# Nanobody substitutions against a CENP-V/GFA domain-containing protein

The target was a CENP-V/GFA domain-containing protein from leotiomyceta.

Target sequence: MPLAGHCLCKAVTYTVDMDEPLLVGYDHCDDCQRQSGSTYSLVAVVKKDKLTINGPVKTYSGSKGSSGKIVHRLFCSECGSPIAHDPDAAPEIIALKAGTFESELKQKLKPDTEIWTVGKLPFCQEHLAKPFTHMPE

Starting nanobody, numbered sequentially along the chain: QVQLVETGGGLVQPGGSLRLSCTASGFTFKLSVMTWYRQAPGKQRELVAVIASQTGKGNYTDSVRGRFTISRDNTKNMVYLQMNSLKPEDTAVYYCNVIWSGSWGQGTQVTVSS

Predicted structure:
Amino acid sequence: MPLAGHCLCKAVTYTVDMDEPLLVGYDHCDDCQRQSGSTYSLVAVVKKDKLTINGPVKTYSGSKGSSGKIVHRLFCSECGSPIAHDPDAAPEIIALKAGTFESELKQKLKPDTEIWTVGKLPFCQEHLAKPFTHMPE
Amino acid sequence: QVQLVETGGGLVQPGGSLRLSCTASGFTFKLSVMTWYRQAPGKQRELVAVIASQTGKGNYTDSVRGRFTISRDNTKNMVYLQMNSLKPEDTAVYYCNVIWSGSWGQGTQVTVSS
């Protein structure tokens, strides 16, 4: 069954022709915090050529990542829901904002990693890192 | 600054095996998601495999699933790609990288030819 999701207003929908994401993780970068309006962004990395997006998607391309290359930020033009970020530094893959997955799918996600922990807000340590700060050996 | 050195490429016959190695420095390796890409002549670079930092779980593009295995050694700051059942279409320069990095090493050439 392909992965699927939608924005808050449901005008933007997407599917991914993959059985699972390549990677699921917490992205602590400042831009992800700003795009999501949250303490971090839960992302699911997928192959871009497997992703189909329908509906009124708008793209903001005014920021650059740590590589110096542009990171494109996709969102619903009707409701503002962040959909994805798409770095030019790695054009074959795209990071979906996994909070927009269908609810049943979201319940099954298992984050594998934390990305950009230099930007991790200090109050997050105890809730996310402590139970599994040191992965089972 | 990210530094990546790929080794282990060579000439091998179809059905053979190779093990690629990548030595990485300039970043906190054990906290980083590592990748392998490949680029054949005249083709765009394509993702081959990814390995998660915390779980060590590998994932693969469909064309190599079941034949290639990505692994890592956090004590040596190394990532590996074990390539089995090699086919002529696997011929390419192979690159490791940290995810989302725009910095690339020289790569290592893999040639599968009878």
């Amino acid at each position: 069954m392909p992965l699927a999701g939608h924005c808050l207003c449901k005008a933007v929908t997407y599917t991914v022709d993959m059985d699972e994401p390549l990677l699921v993780g917490y992205d602590h970068c400042d831009d992800c915090q700003r795009q999501s309006g949250s303490t971090y962004s839960l992302v699911a990395v997928v192959k871009k050529d497997k992703l189909t997006i329908n509906g009124p998607v708008k793209t903001y391309s005014g920021s650059k990542g740590s590589s110096g290359k542009i990171v494109h930020r996709l969102f619903c033009s009707e409701c503002g829901s962040p959909i994805a970020h798409d770095p030019d530094a790695a054009p074959e893959i795209i990071a979906l904002k996994a909070g927009t997955f269908e609810s049943e799918l979201k319940q099954k996600l298992k984050p594998d990693t934390e990305i950009w922990t230099v930007g991790k807000l200090p109050f997050c340590q105890e809730h996310l890192a402590k139970p599994f700060t040191h992965m089972p050996e | 600054q990210v530094q990546l050195v790929e080794t282990g490429g060579g000439l091998v016959q179809p059905g053979g095996s190779l093990r690629l190695s990548c030595t990485a420095s300039g970043f906190t390796f054990k906290l980083s998601v590592m990748t392998w890409y490949r680029q054949a002549p005249g083709k765009q670079r394509e993702l081959v495999a990814v390995i998660a930092s915390q779980t060590g779980k590998g994932n693969y593009t469909d064309s190599v699933r079941g034949r290639f295995t990505i692994s890592r050694d956090n004590t040596k700051n190394m990532v590996y790609l074990q390539m089995n059942s090699l086919k002529p279409e696997d011929t390419a320069v192979y690159y490791c990288n940290v995810i989302w990095s725009g910095s690339w090493g020289q790569g290592t050439q893999v040639t599968v030819s009878s």

All structures and binding effects described here were predicted by computation, and none was measured in a laboratory.

## Round 1: p.Val50Ser/p.Gly102Leu

This pair ranked far worse than its parent, the starting nanobody. Val50 in CDR2 had rested against target Leu22, while Gly102 in CDR3 only grazed target Ser67 and Ala89. The variant could not be placed reliably. Losing a hydrophobic contact or replacing a flexible glycine might each have been responsible.

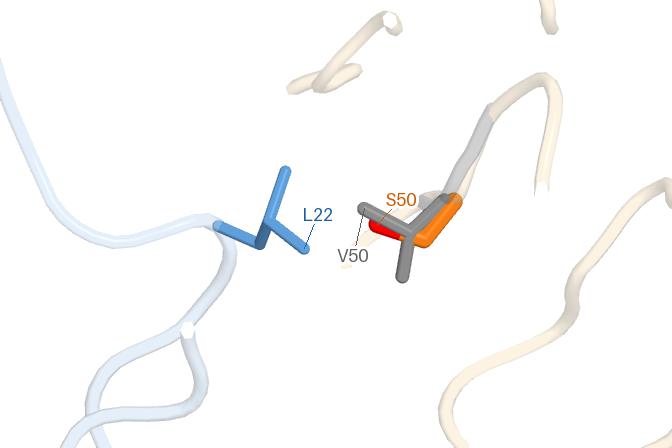
p.Val50Ser overlaid on the parent's pose beside target Leu22, with the old side chain gray, the new one orange and target residues blue. Here and below, any dashes link polar atoms that lie close in one sampled model; some don't hold up in repeat predictions, and the text doesn't count them.

## Round 2: p.Thr55Lys/p.Asn59Met

The calculation strongly disfavored these CDR2 substitutions. Thr55 had hydrogen-bonded to target Asp112, and Asn59 to target Glu20 and the Pro21 backbone. Methionine cannot donate such side-chain bonds, but with both positions changed and no dependable pose, neither could be singled out.

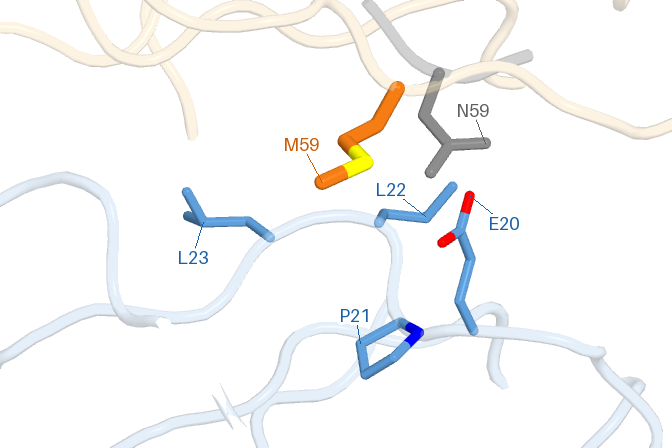
p.Asn59Met near target Glu20, Pro21, Leu22 and Leu23.

## Round 3: p.Ala52Met

Computed binding went down sharply. Ala52 in CDR2 had sat against target Asp112, and the methionine variant found no convincing placement. There was probably too little room for the longer side chain.

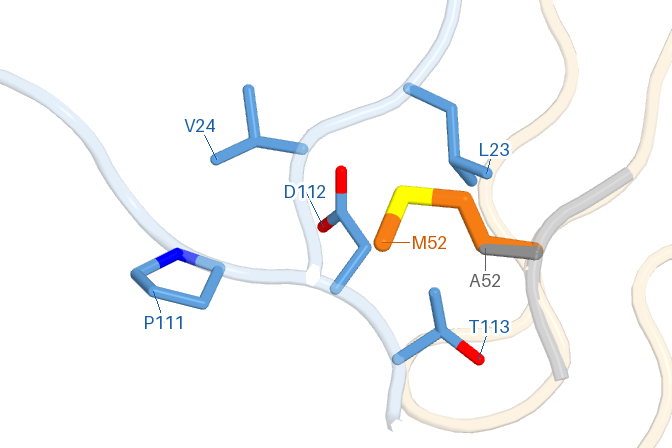
p.Ala52Met overlaid on the parent's pose near target Pro111, Asp112 and Thr113.

## Round 4: p.Ser101Trp

Predicted binding was essentially unchanged, and the parent was kept. Serine and tryptophan alike merely brushed target Ala89 from this CDR3 position, so the large ring added no useful contact. The neighboring nanobody Trp100 lost touch with target Ile94.

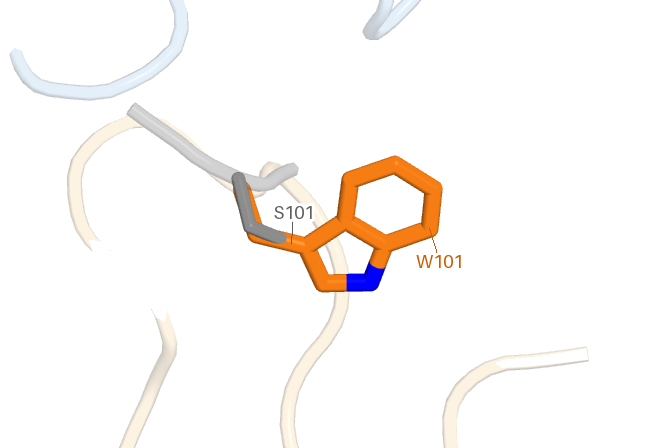
p.Ser101Trp, with no target residue close enough to be drawn.

## Round 5: p.Leu31Glu/p.Gln54His

This pair was predicted to boost binding and became the parent. In CDR1, Leu31 had hardly reached the target, whereas Glu31 hydrogen-bonded to its Thr117. In CDR2, His54 gave up glutamine's hydrogen bond to target Thr113 but kept those to the Asp112 and Glu114 backbones, and lay against Thr113, Glu114, Leu128 and Pro131.

Nanobody Arg72 also met target Met135, and nanobody Asn74 bonded to the backbones of target Phe132 and Thr133. The wider footprint plausibly helped, though the credit could not be divided between the substitutions.

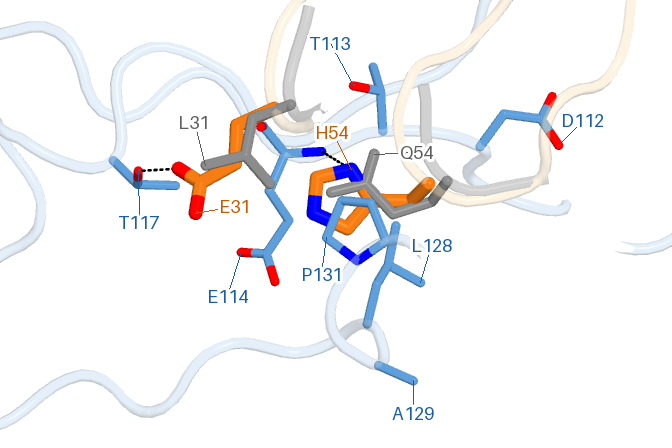
p.Leu31Glu/p.Gln54His among target Asp112, Thr113, Glu114, Thr117, Leu128 and Pro131.

## Round 6: p.Ser53Trp

The variant ranked far below the parent. Like Ser53, the new CDR2 tryptophan hydrogen-bonded to target Thr113, and it also engaged Glu114. However, nanobody His54 and Thr55 lost their backbone bonds to target Asp112, and nanobody Val33 left target Thr113. The bulky ring seemed to gain contacts by unseating its neighbors.

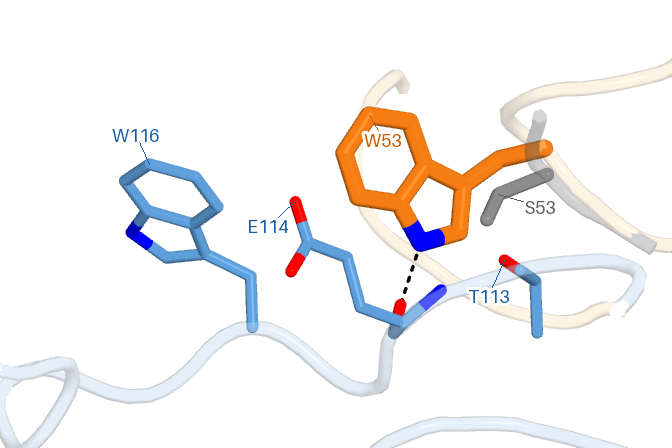
p.Ser53Trp beside target Thr113, Glu114 and Trp116.

## Round 7: p.Ser53Ala/p.Gly56Gln

These CDR2 substitutions were predicted to diminish binding. Without a hydroxyl, Ala53 bonded to target Thr113 only through its backbone. Gly56 had skimmed target Met135, and Gln56 made no lasting contact. The loop's hold on target Asp112 also loosened, including the backbone bond from nanobody His54.

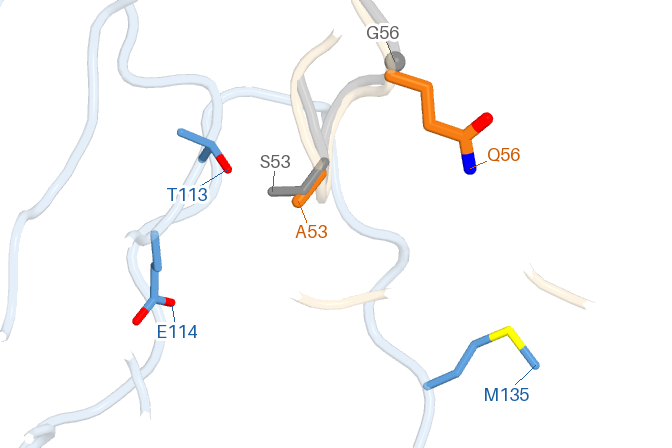
p.Ser53Ala/p.Gly56Gln near target Thr113, Glu114 and Met135.

## Round 8: p.Glu31Arg/p.Ser53Thr

Computed binding went down. Arg31 lost glutamate's hydrogen bond to target Thr117, and Thr53, despite its hydroxyl, did not keep serine's bond to target Thr113. Nanobody His54 also lost contacts along target Asp112 to Glu114. Threonine's extra methyl may have crowded the loop, but its effect was not separated from arginine's.

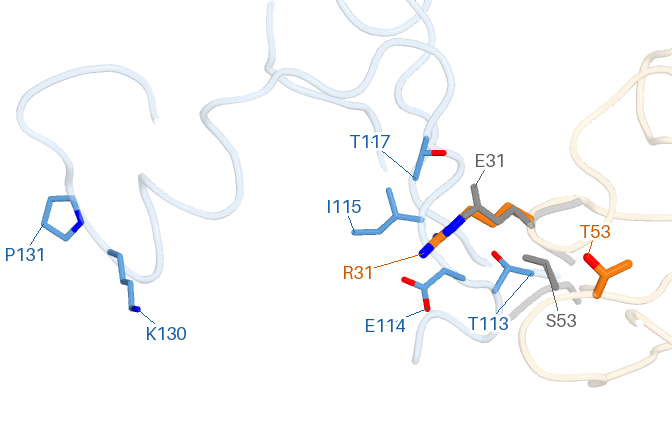
p.Glu31Arg/p.Ser53Thr near target Thr113, Glu114 and Thr117.

## Round 9: p.Ile99Pro

This variant ranked about level with the parent and was not carried forward. Ile99 in CDR3 had leaned on target Ile93, while proline made no consistent contact. In the nanobody framework, Tyr37 gained a hydrogen bond to the target's Pro91 backbone, and the Leu47 backbone bonded to target Glu92, perhaps offsetting the loss.

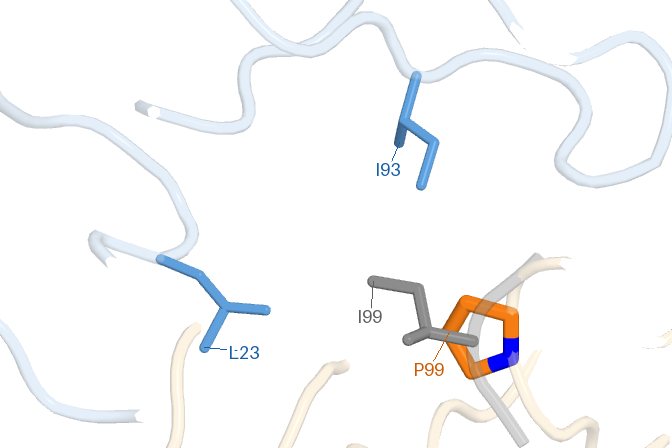
p.Ile99Pro near target Leu23 and Ile93.

## Round 10: p.Trp100Phe

The calculation favored this CDR3 substitution, which joined the parent. Trp100 had filled a hydrophobic patch of target Val45, Pro87, Ala90, Ile93, Ala95 and Ile115. Phe100 retained just Pro87, Ala90 and Ile115, but nanobody Tyr37 and Leu47 gained hydrogen bonds to target Pro91 and Glu92. The smaller ring may have let the framework settle better, although similar framework contacts had brought no net gain in round 9.

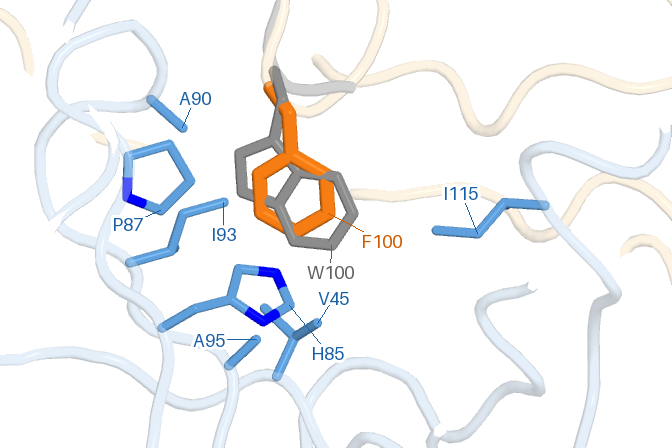
p.Trp100Phe among target Val45, Pro87, Ala90, Ile93 and Ile115.

## Round 11: p.His54Leu

Leucine ranked worse than histidine. It still reached target Leu128 and made a backbone bond to Asp112, but lost histidine's contacts with Thr113 and Glu114. Nanobody Thr55 lost a hydrogen bond to target Asp112, and nanobody Lys57 drew away from the same residue. A purely hydrophobic side chain apparently could not replace the flat, polar ring.

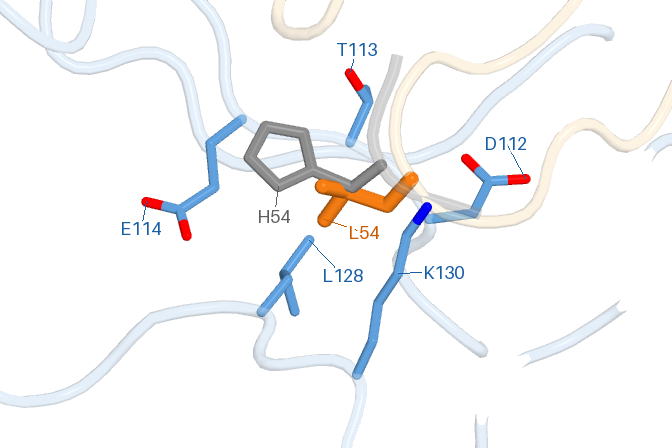
p.His54Leu near target Asp112, Thr113, Glu114 and Leu128.

## Round 12: p.His54Lys/p.Ile99Leu

The pair was disfavored by the calculation. Lys54 ran along target Asp112, Thr113 and Glu114 without forming a salt bridge, and lacked histidine's Leu128 contact and Glu114 backbone bond. Leu99 touched target Ile93 as isoleucine had. This suggested position 54 as the likelier cause, without isolating it.

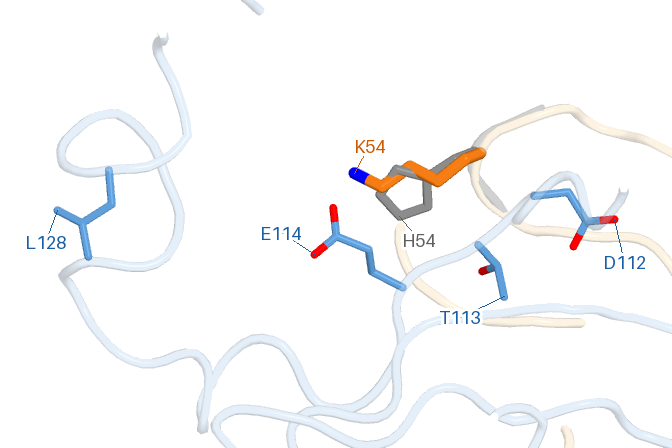
p.His54Lys beside target Asp112, Thr113, Glu114 and Leu128.

## Round 13: p.Ile99Phe

Phenylalanine here was predicted to diminish binding. It traded target Ile93 for Leu23 and Val45, while nanobody Tyr37 and Trp104 both lost target Pro91. Because proline had given up Ile93 at no evident cost, the trouble was more likely the larger ring displacing the framework.

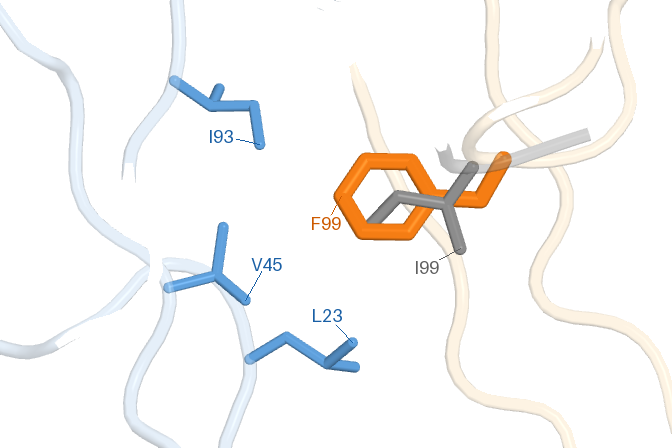
p.Ile99Phe among target Leu23, Val45 and Ile93.

## Round 14: p.Asn59Lys

Computed binding fell. Lys59 replaced asparagine's hydrogen bond to target Glu20 with a salt bridge and still contacted Pro21 and Leu22. Yet nanobody Val50 left target Leu22, and nanobody Thr55 and Lys57 lost contacts with target Asp112. The charge pairing apparently did not repay the disturbance from a longer side chain.

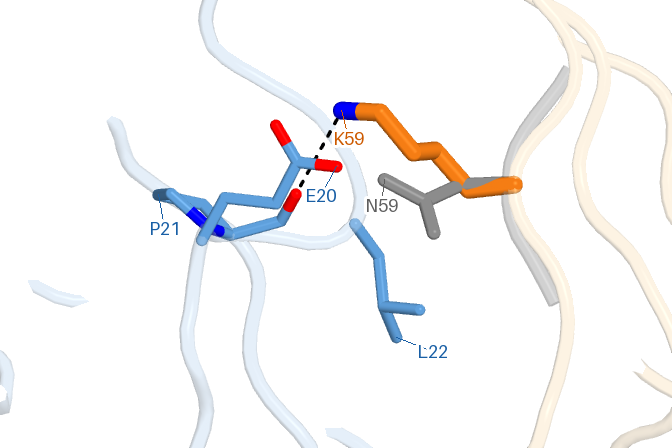
p.Asn59Lys beside target Glu20, Pro21 and Leu22.

## Round 15: p.Ser53Ala

Tested alone, this substitution ranked far worse than the parent. Serine's hydrogen bond to target Thr113 dwindled to a glancing contact, and nanobody Thr55 and Tyr37 lost bonds to target Asp112 and Pro91. Together with the tryptophan and threonine variants, this suggested that the site needed both a hydroxyl and very little bulk.

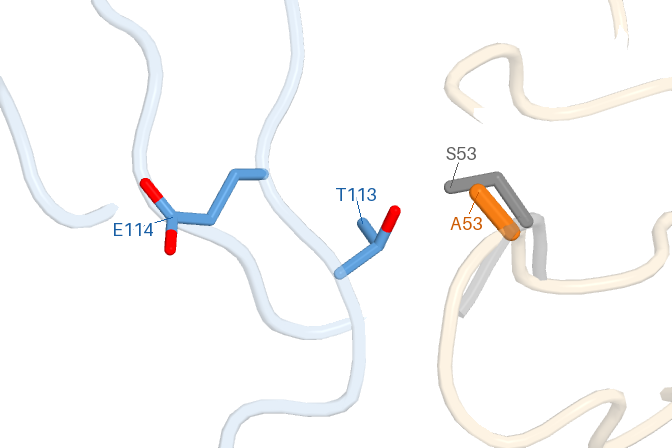
p.Ser53Ala near target Thr113 and Glu114.

## Round 16: p.Glu31Asp/p.His54Glu

The calculation disfavored this pair. Asp31, perhaps too short, missed the hydrogen bond to target Thr117. Glu54 kept only target Thr113 from histidine's contacts, and placed a negative charge near target Asp112 and Glu114. Either change could have contributed.

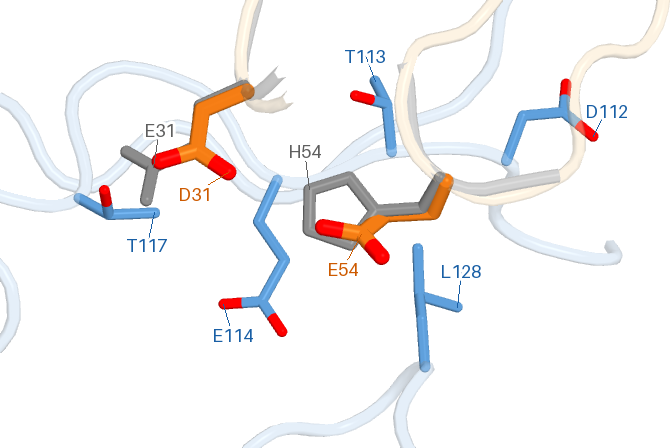
p.Glu31Asp/p.His54Glu near target Asp112, Thr113, Glu114 and Thr117.

## Round 17: p.Asn59Asp

Aspartate was predicted to diminish binding greatly, and no trustworthy pose emerged. Although similar in size to asparagine, it could not donate hydrogen bonds to target Glu20 or the Pro21 backbone, and its charge probably repelled Glu20.

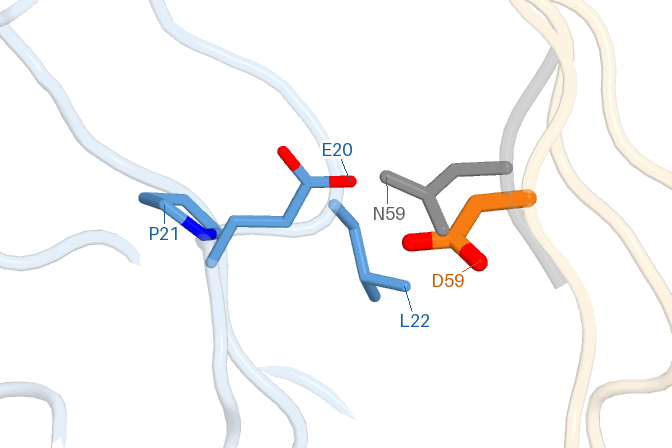
p.Asn59Asp near target Glu20, Pro21 and Leu22.

## The best design and what the target wants

The best design, from round 10, carried p.Leu31Glu/p.Gln54His/p.Trp100Phe. It ranked far above the starting nanobody, and its interface was predicted with moderate confidence.

Final sequence: QVQLVETGGGLVQPGGSLRLSCTASGFTFKESVMTWYRQAPGKQRELVAVIASHTGKGNYTDSVRGRFTISRDNTKNMVYLQMNSLKPEDTAVYYCNVIFSGSWGQGTQVTVSS

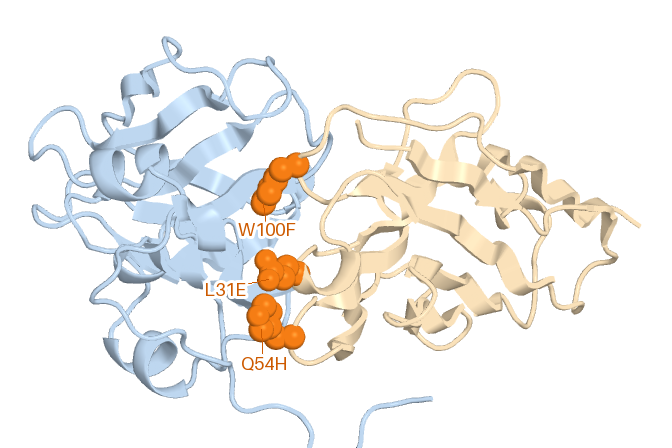
The whole final complex, with the target pale blue, the nanobody pale orange and the side chains that differ from the start as orange spheres.

The predictions favored a closely fitted CDR2 along target Asp112 to Glu114: small Ala52, the compact hydroxyl of Ser53, the polar ring of His54 and hydrogen-bonding Thr55. Nearby, they preferred a short, neutral hydrogen-bond donor, Asn59, facing target Glu20 and Pro21. Glu31 reached target Thr117, although its benefit was never isolated.

Hydrophobic contacts completed the modelled interface, with nanobody Val50 on target Leu22, Ile99 on target Ile93, and Tyr37 and Trp104 on target Pro91. At nanobody position 100, phenylalanine was preferred to tryptophan against target Pro87, Ala90 and Ile115, while extra bulk at 101 brought nothing.

The calculations argued against large side chains at nanobody positions 52 and 53, losing the hydroxyl at 53, leucine at 54, either charge at 59 and phenylalanine at 99. A new contact was generally a poor trade when it loosened the nanobody's existing hold on target Asp112 or Pro91.